The surface that the binder covered ran along one helix, a neighbouring strand and the adjoining loops of an arginine repressor from a termite gut metagenome, possibly a single domain of that protein. The binder was an antibody Fv.

Target sequence: MQFSNNLAVIKTRPGYASGMAYDIDNRECRDILGTVAGDDTIILVLREKTKADAIRNFLSNIIPNV

Starting Fv: VH: QVQLQESGPGLVKPSETLSLTCTVSGGSISSSSSWWGWIRQPPGKGLEWIGSIHYSGNTNYNPSLKSRVTISVDTSKNQFSLKMNSMTAADTAVYYCARWDYKGRVRLPGGGGELLIYWGQGTLVTVSS VL: QSALTQPPSVSGAPGQRVAISCTGSSANIRSNSLIHWYQQLPRTAPKLLIYGKGNRSSGVPDRFSGSQSGTSASLVITGLQPEDEADYFCQSFGYSDIYSVFGTGTKVTVL

The predicted pose of the binder on its target:
């Protein structure tokens, strides 16, 4: 998972991005404004000044080995 | 609107292979956000997930069935298929095909986030000699 | 394979409230698994009622609600109607979960 300003990019195996986005969206993290899922890529749009470690900690409960 | 229709034999002999096809209409099987699945239900009993496929060819299978199940996709025919080897009487069930689809969510008014699941009508498969 | 445990049946009079429990173990539900609920009318395919953390599928009346906590979930039907008489199944779901497990099913009877 890589960060650029208020964007985070997550890579998955082909086809698994939509399921991961479903899980993320339904965990109600305030700092995540939205998700866009392709075949193998999720883009998270984050609130300004969101710390990368806060997002990694949130996602660790959903995605093993973030 | 996406519609799914199961087709295949209603009767299979013990030890033979079941082959079912699901034909998709009203939408494309080559959707990045969709998984295409097979579920079965023995008469008067509950639902059992068999497996699913993405159009890229990636699959997930129920571990208890994995050794005898193959799911495949034919994008040119807009279809996906189930093969199940070594059928027994315990495999008698209604077989459903289904689509799981989720595109994402934006936390703004009108921002989406609906999970869509479409089911076929189901087809009864009886295993009998 | 372990199924999620549901009561075999519940009943209520029209206008009453019924609740259906769905209980797993740490072996077949992670604490973050999402629980879906399906309605299956006689001789029909199941229909998605509840997904996510209690979201109603399009066209589902607001008298249906779902909640979950830990390894348990609940479907509540308020204002019970005769057309609600059906079988109801829960299902656990997760992003890379190769254990997509259905519940044992609950028959709702309207008295």
């Amino acid at each position: 998972m890589q960060f650029s300003n208020n964007l985070a990019v997550i890579k998955t195996r082909p086809g698994y991005a939509s399921g991961m986005a479903y899980d993320i969206d339904n965990r109600e993290c305030r700092d995540i404004l939205g998700t866009v899922a392709g075949d193998d890529t999720i883009i998270l749009v984050l609130r300004e000044k969101t710390k990368a470690d806060a997002i990694r900690n949130f996602l660790s409960n959903i995605i093993p080995n973030v | 609107q996406v519609q799914l229709q199961e087709s295949g034999p209603g009767l299979v002999k013990p030890s033979e292979t079941l082959s079912l096809t699901c034909t998709v209409s009203g939408g494309s099987i080559s959707s990045s956000s969709s998984w295409w699945g097979w579920i079965r239900q023995p008469p008067g009993k509950g639902l059992e997930w068999i497996g699913s496929i993405h159009y890229s060819g990636n699959t997930n299978y129920n571990p208890s069935l994995k050794s005898r199940v193959t799911i495949s996709v034919d994008t040119s025919k807009n279809q996906f298929s189930l093969k199940m080897n070594s059928m027994t009487a315990a495999d008698t069930a209604v077989y459903y095909c289904a689509r799981w689809d989720y595109k994402g969510r934006v936390r703004l008014p009108g921002g989406g986030g609906e999970l869509l699941i479409y089911w076929g009508q189901g087809t009864l498969v009886t295993v009998s000699s | 394979q372990s199924a999620l445990t549901q009561p075999p049946s519940v009943s209520g009079a029209p206008g009453q409230r019924v609740a259906i429990s769905c209980t797993g173990s740490s072996a077949n539900i992670r604490s973050n698994s999402l629980i879906h609920w399906y309605q299956q009318l006689p001789r029909t395919a199941p229909k998605l009622l509840i997904y996510g953390k209690g979201n109603r599928s399009s066209g589902v009346p607001d008298r249906f609600s779902g909640s979950q906590s830990g390894t348990s979930a609940s479907l509540v039907i308020t204002g019970l109607q005769p057309e609600d008489e059906a079988d109801y199944f829960c299902q656990s779901f997760g992003y890379s979960d190769i254990y997509s497990v259905f519940g044992t099913g609950t028959k709702v009877t309207v008295l």

Binder residues are marked HC (heavy chain) or LC (light chain), and unmarked residues are the target's. Numbering is sequential along each chain, rather than by an antibody scheme. All structures and binding effects here were computed, and only experiments could confirm them.

In the starting model, side chains from both antibody chains surrounded Tyr22 on the target helix, while CDR-H3 reached the strand at Leu33 and Thr35. Each round was built on and compared with the parent, the best design up to that point.

Round 1, HC p.Asn60Phe/p.Arg105Phe with LC p.Asn32Tyr, ranked far lower. In the parent, HC Asn60 hydrogen-bonded to Tyr16, HC Arg105 formed a salt bridge with Glu28, and LC Asn32 bonded to Arg27 and Asn61. Three aromatic rings may have been too bulky for these polar sites, but no reliable pose emerged and no single edit could be blamed.

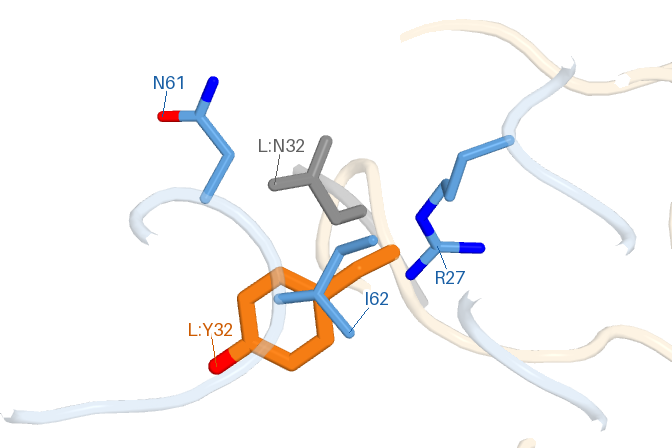
LC p.Asn32Tyr laid onto the parent's pose near Arg27, Asn61 and Ile62, with the old side chain gray, the new one orange and target residues blue. Here and below, any dashes link polar atoms that lie close in one sampled model; the text counts only contacts that most of the models share.

In round 2, LC p.Lys53Asn left the ranking about level, and the parent stayed. The CDR-L2 lysine had rested against Asn26, whereas the shorter asparagine only grazed Asn26 and Glu28. That contact apparently contributed little.

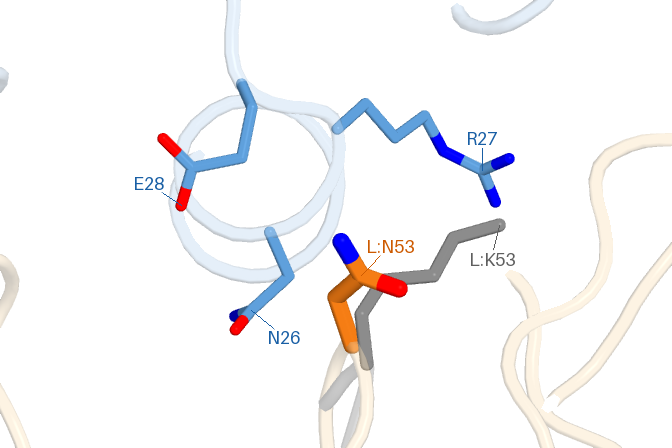
LC p.Lys53Asn beside Asn26, Arg27 and Glu28.

Round 3 brought HC p.Ser32Asn/p.Ser33Thr/p.Asn60Leu, which also ranked about the same and was not kept. In CDR-H1, HC Asn32 lay against Asp39 as serine had, and HC Thr33 gained packing and a backbone hydrogen bond with Ser18. In CDR-H2, HC Leu60 still touched Tyr16 but could not hydrogen-bond to it. The changes may have cancelled out, or each may have mattered little.

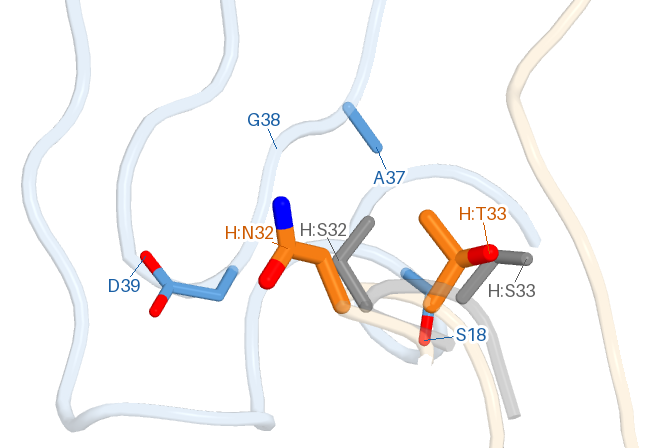
HC p.Ser32Asn/p.Ser33Thr near Ser18, Ala37, Gly38 and Asp39.

HC p.Ser56Pro ranked lower in round 4. The CDR-H2 serine had only brushed Pro14, and proline made no lasting contact. So small a loss did not explain the result, though proline may have constrained the loop unfavorably.

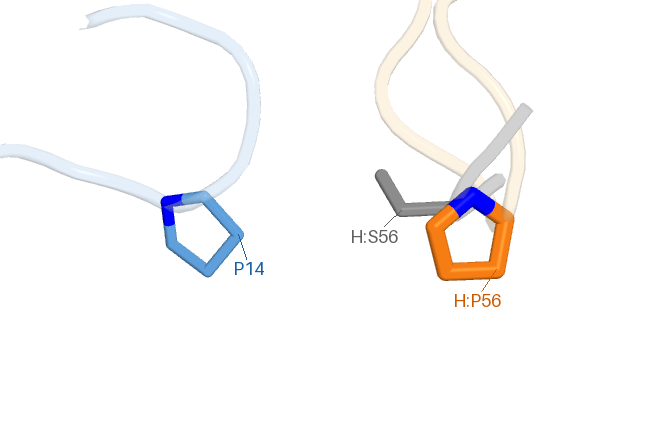
HC p.Ser56Pro near Pro14.

Round 5 combined HC p.Tyr102Ser with LC p.Gly52Tyr/p.Asn55Leu and ranked far lower. HC Tyr102 in CDR-H3 had lain across Ala21, Tyr22 and Asp25 and hydrogen-bonded to Asp25, a reach that serine lacks. In CDR-L2, the LC Gly52 backbone had bonded to Tyr22, and LC Asn55 had skimmed Asn26. Losing the HC ring or crowding the LC loop were both plausible causes, and the variant gave no dependable pose to examine.

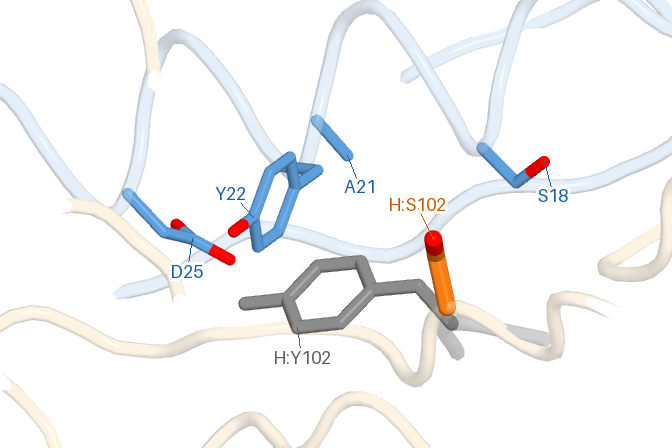
HC p.Tyr102Ser laid onto the parent's pose beside Ser18, Ala21, Tyr22 and Asp25.

With LC p.Gly52Leu, round 6 ranked higher and supplied the new parent. Glycine had offered only a backbone hydrogen bond to Tyr22, while leucine packed against Tyr22, Asp25 and Asn26. Its nonpolar side chain probably filled vacant space along the helix, outweighing the loss of the bonds from LC Asn32 to Arg27 and Asn61.

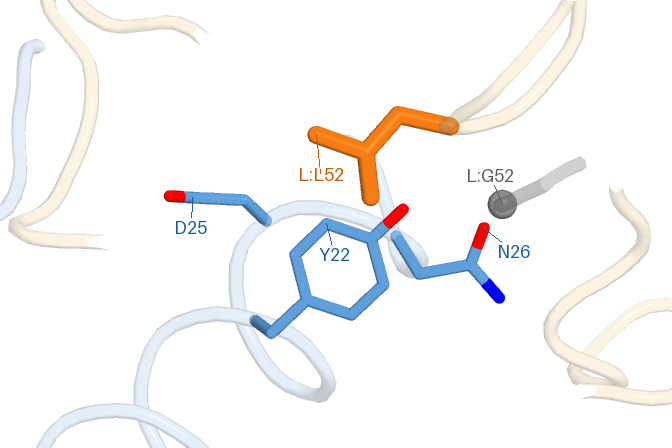
LC p.Gly52Leu with Tyr22, Asp25 and Asn26.

Round 7, LC p.Asn32Asp/p.Leu34Ile/p.Tyr51Glu, ranked far higher, and all three edits were carried forward. In CDR-L1, LC Asp32 kept a backbone bond to Asn26 and turned simple contact with Arg27 into a salt bridge. LC Ile34 retained the leucine's packing on Tyr22 and Asn26 but not Asp23. In the framework, LC Glu51 hydrogen-bonded to Tyr22, which the old tyrosine had hardly reached. Carboxylates suit both a positive arginine and a tyrosine hydroxyl, though the gain could be credited only to the set.

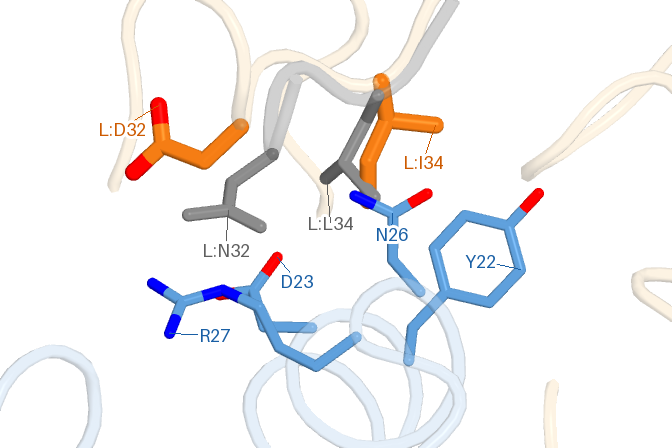
LC p.Asn32Asp/p.Leu34Ile with Tyr22, Asp23, Asn26 and Arg27.

LC p.Asp97Trp, in round 8, ranked lower than this parent. The CDR-L3 aspartate had sat against Tyr16, but tryptophan lay over Ser18, Gly19 and Tyr22 instead. LC Glu51 lost its bond to Tyr22 and LC Leu52 its contact with Asp25, suggesting that the large ring disturbed an already occupied area.

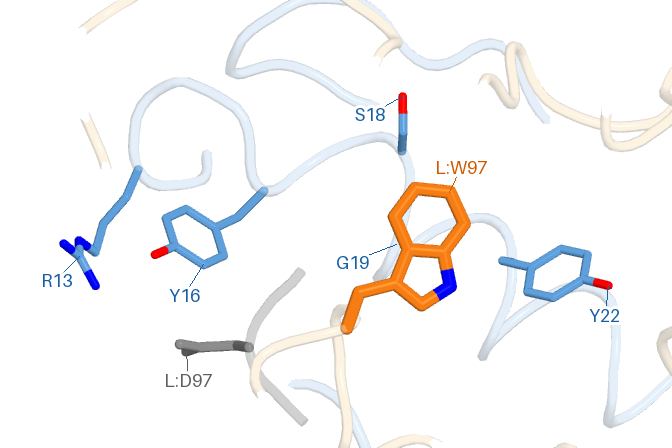
LC p.Asp97Trp among Arg13, Tyr16, Ser18, Gly19 and Tyr22.

The ranking fell far lower with HC p.Arg105Asn in round 9. The parent's arginine held Thr35 through its backbone. Asparagine kept that pairing and added contacts with Asp25 and Gly34, yet HC Arg107 lost its bonds to Cys29 and Leu33, and HC Tyr102 its bond to Ser18. Local gains may have cost CDR-H3 its wider fit, and removing a positive charge near acidic Asp25 and Glu28 may also have hurt.

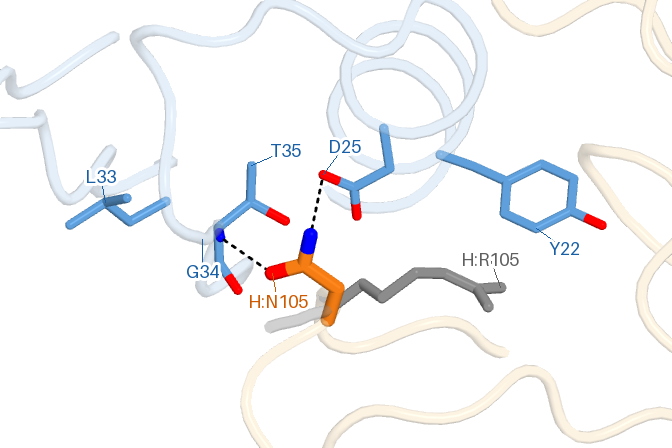
HC p.Arg105Asn near Tyr22, Asp25, Leu33, Gly34 and Thr35.

Round 10 joined HC p.Arg105Lys to LC p.Ile34Leu/p.Leu52Gly and ranked far lower. HC Lys105 preserved the charge and the Thr35 pairing, and LC Leu34 touched Tyr22 and Asn26 as isoleucine had. LC Gly52 kept its backbone bond but gave up all packing on Tyr22, Asp25 and Asn26. That was the clearest local loss, although this round could not separate the edits.

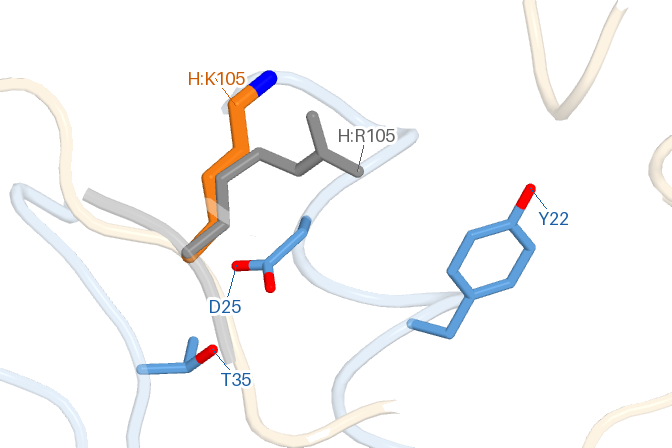
HC p.Arg105Lys near Tyr22, Asp25 and Thr35.

For round 11 the edit was LC p.Phe93Leu, and it ranked lower. The CDR-L3 phenylalanine had packed against Tyr22, which leucine scarcely reached, and the bond from LC Glu51 to Tyr22 also disappeared. Nonpolar character alone seemed insufficient here without the ring's size and flat face.

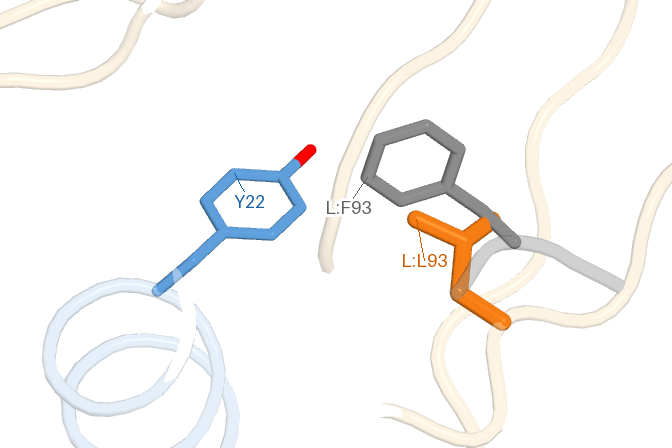
LC p.Phe93Leu beside Tyr22.

HC p.Trp35His/p.Gly104Gln with LC p.Lys53Ser ranked far lower in round 12. HC Trp35 in CDR-H1 had bonded to the Gly15 backbone and covered Tyr16, HC Gly104 had passed close to Asp25 and Thr35, and LC Lys53 had touched Asn26 and Glu28. The variant could not be placed with confidence. Since shortening LC Lys53 had been tolerated in round 2, the smaller ring or the added bulk in CDR-H3 seemed likelier causes, though neither was isolated.

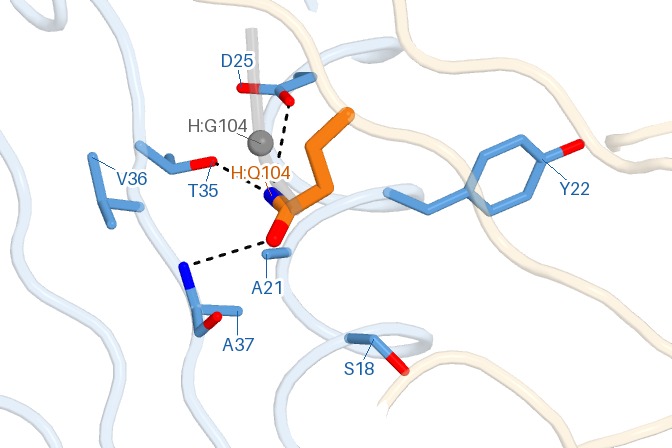
HC p.Gly104Gln near Ser18, Ala21, Tyr22, Asp25 and Thr35 to Ala37.

Round 13, HC p.Arg107Asn with LC p.Phe93Leu/p.Tyr95Pro, came out far lower in rank. The pose shifted: HC Asn107 met Asp25 and Thr35, where arginine had bonded to the backbones of Cys29 and Leu33. LC Leu93 had no stable contact, and LC Pro95 touched Ile62 instead of the tyrosine's Ser18, Gly19 and Tyr22. Weakening the holds on both strand and helix probably let the binder slide.

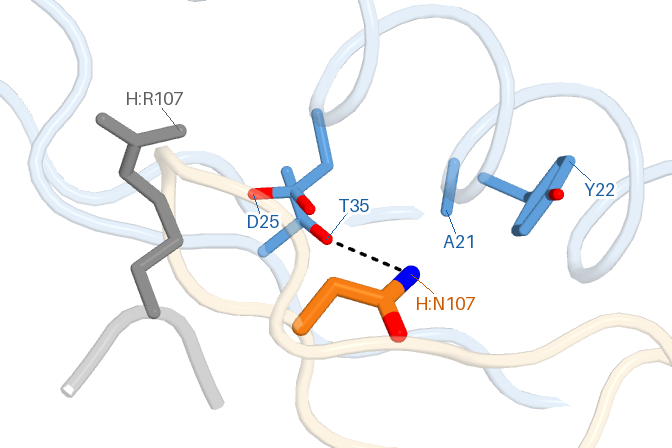
HC p.Arg107Asn near Ala21, Tyr22, Asp25 and Thr35, with the parent laid onto the new pose.

Made alone in round 14, LC p.Leu52Gly ranked far lower. The backbone bond to Tyr22 survived, but the leucine's packing vanished, as did the bonds from LC Asp32 to Asn26 and LC Glu51 to Tyr22. Leucine therefore appeared to support its neighbours as well as fill space. This reversion could have accounted for round 10 by itself, leaving the effect of HC Lys105 unresolved.

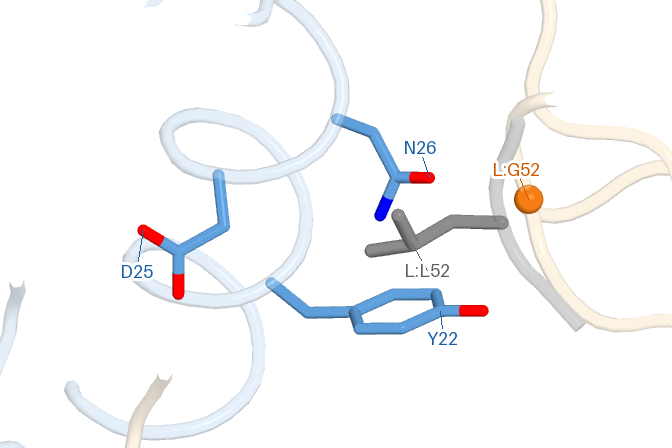
LC p.Leu52Gly with Tyr22, Asp25 and Asn26.

In round 15, LC p.Ile34Gly ranked far lower too. Isoleucine had packed on Tyr22 and Asn26, while glycine held no steady contact, and LC Asp32 lost both its Asn26 bond and its Arg27 salt bridge. The branched side chain probably braced CDR-L1 against the helix.

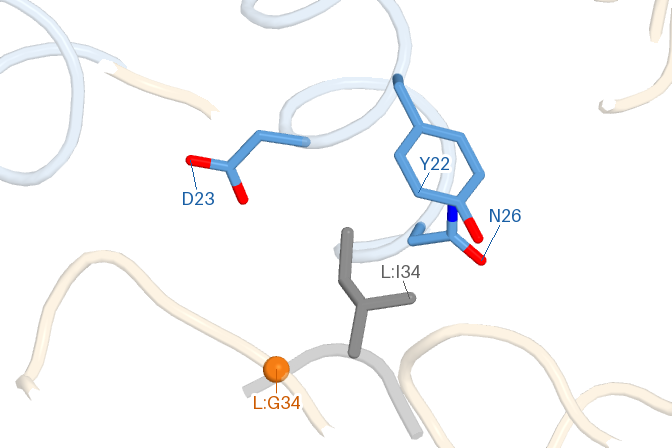
LC p.Ile34Gly near Tyr22, Asp23 and Asn26.

The best design overall was that of round 7, carrying LC p.Asn32Asp/p.Leu34Ile/p.Tyr51Glu/p.Gly52Leu and an unchanged HC. It ranked far higher than the start, with a confidently predicted interface.

Final Fv: VH: QVQLQESGPGLVKPSETLSLTCTVSGGSISSSSSWWGWIRQPPGKGLEWIGSIHYSGNTNYNPSLKSRVTISVDTSKNQFSLKMNSMTAADTAVYYCARWDYKGRVRLPGGGGELLIYWGQGTLVTVSS VL: QSALTQPPSVSGAPGQRVAISCTGSSANIRSDSIIHWYQQLPRTAPKLLIELKGNRSSGVPDRFSGSQSGTSASLVITGLQPEDEADYFCQSFGYSDIYSVFGTGTKVTVL

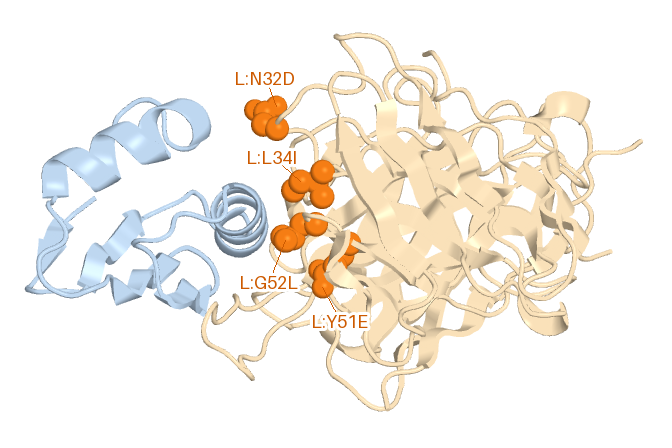
The final complex, with the target pale blue, the binder pale orange and side chains that differ from the start as orange spheres.

Above all, the predictions favored a close enclosure of Tyr22 and the adjacent Asp25 and Asn26. Single edits supported leucine at LC 52, a branched nonpolar side chain at LC 34 and an aromatic ring at LC 93. Acidic residues at LC 32, facing Arg27, and LC 51, facing Tyr22, belonged to the favored set but were never tested alone. CDR-H3 did best with arginine at HC 105 and its backbone paired to the target strand. HC Trp35, HC Tyr102, HC Arg107 and LC Tyr95 also carried the modelled interface and looked worth keeping, although they were changed only in combinations. The predictions disfavored glycine at LC 34 or LC 52, leucine at LC 93, tryptophan at LC 97, proline at HC 56 and asparagine at HC 105, and they did not reward new contacts that came at the expense of the surrounding fit.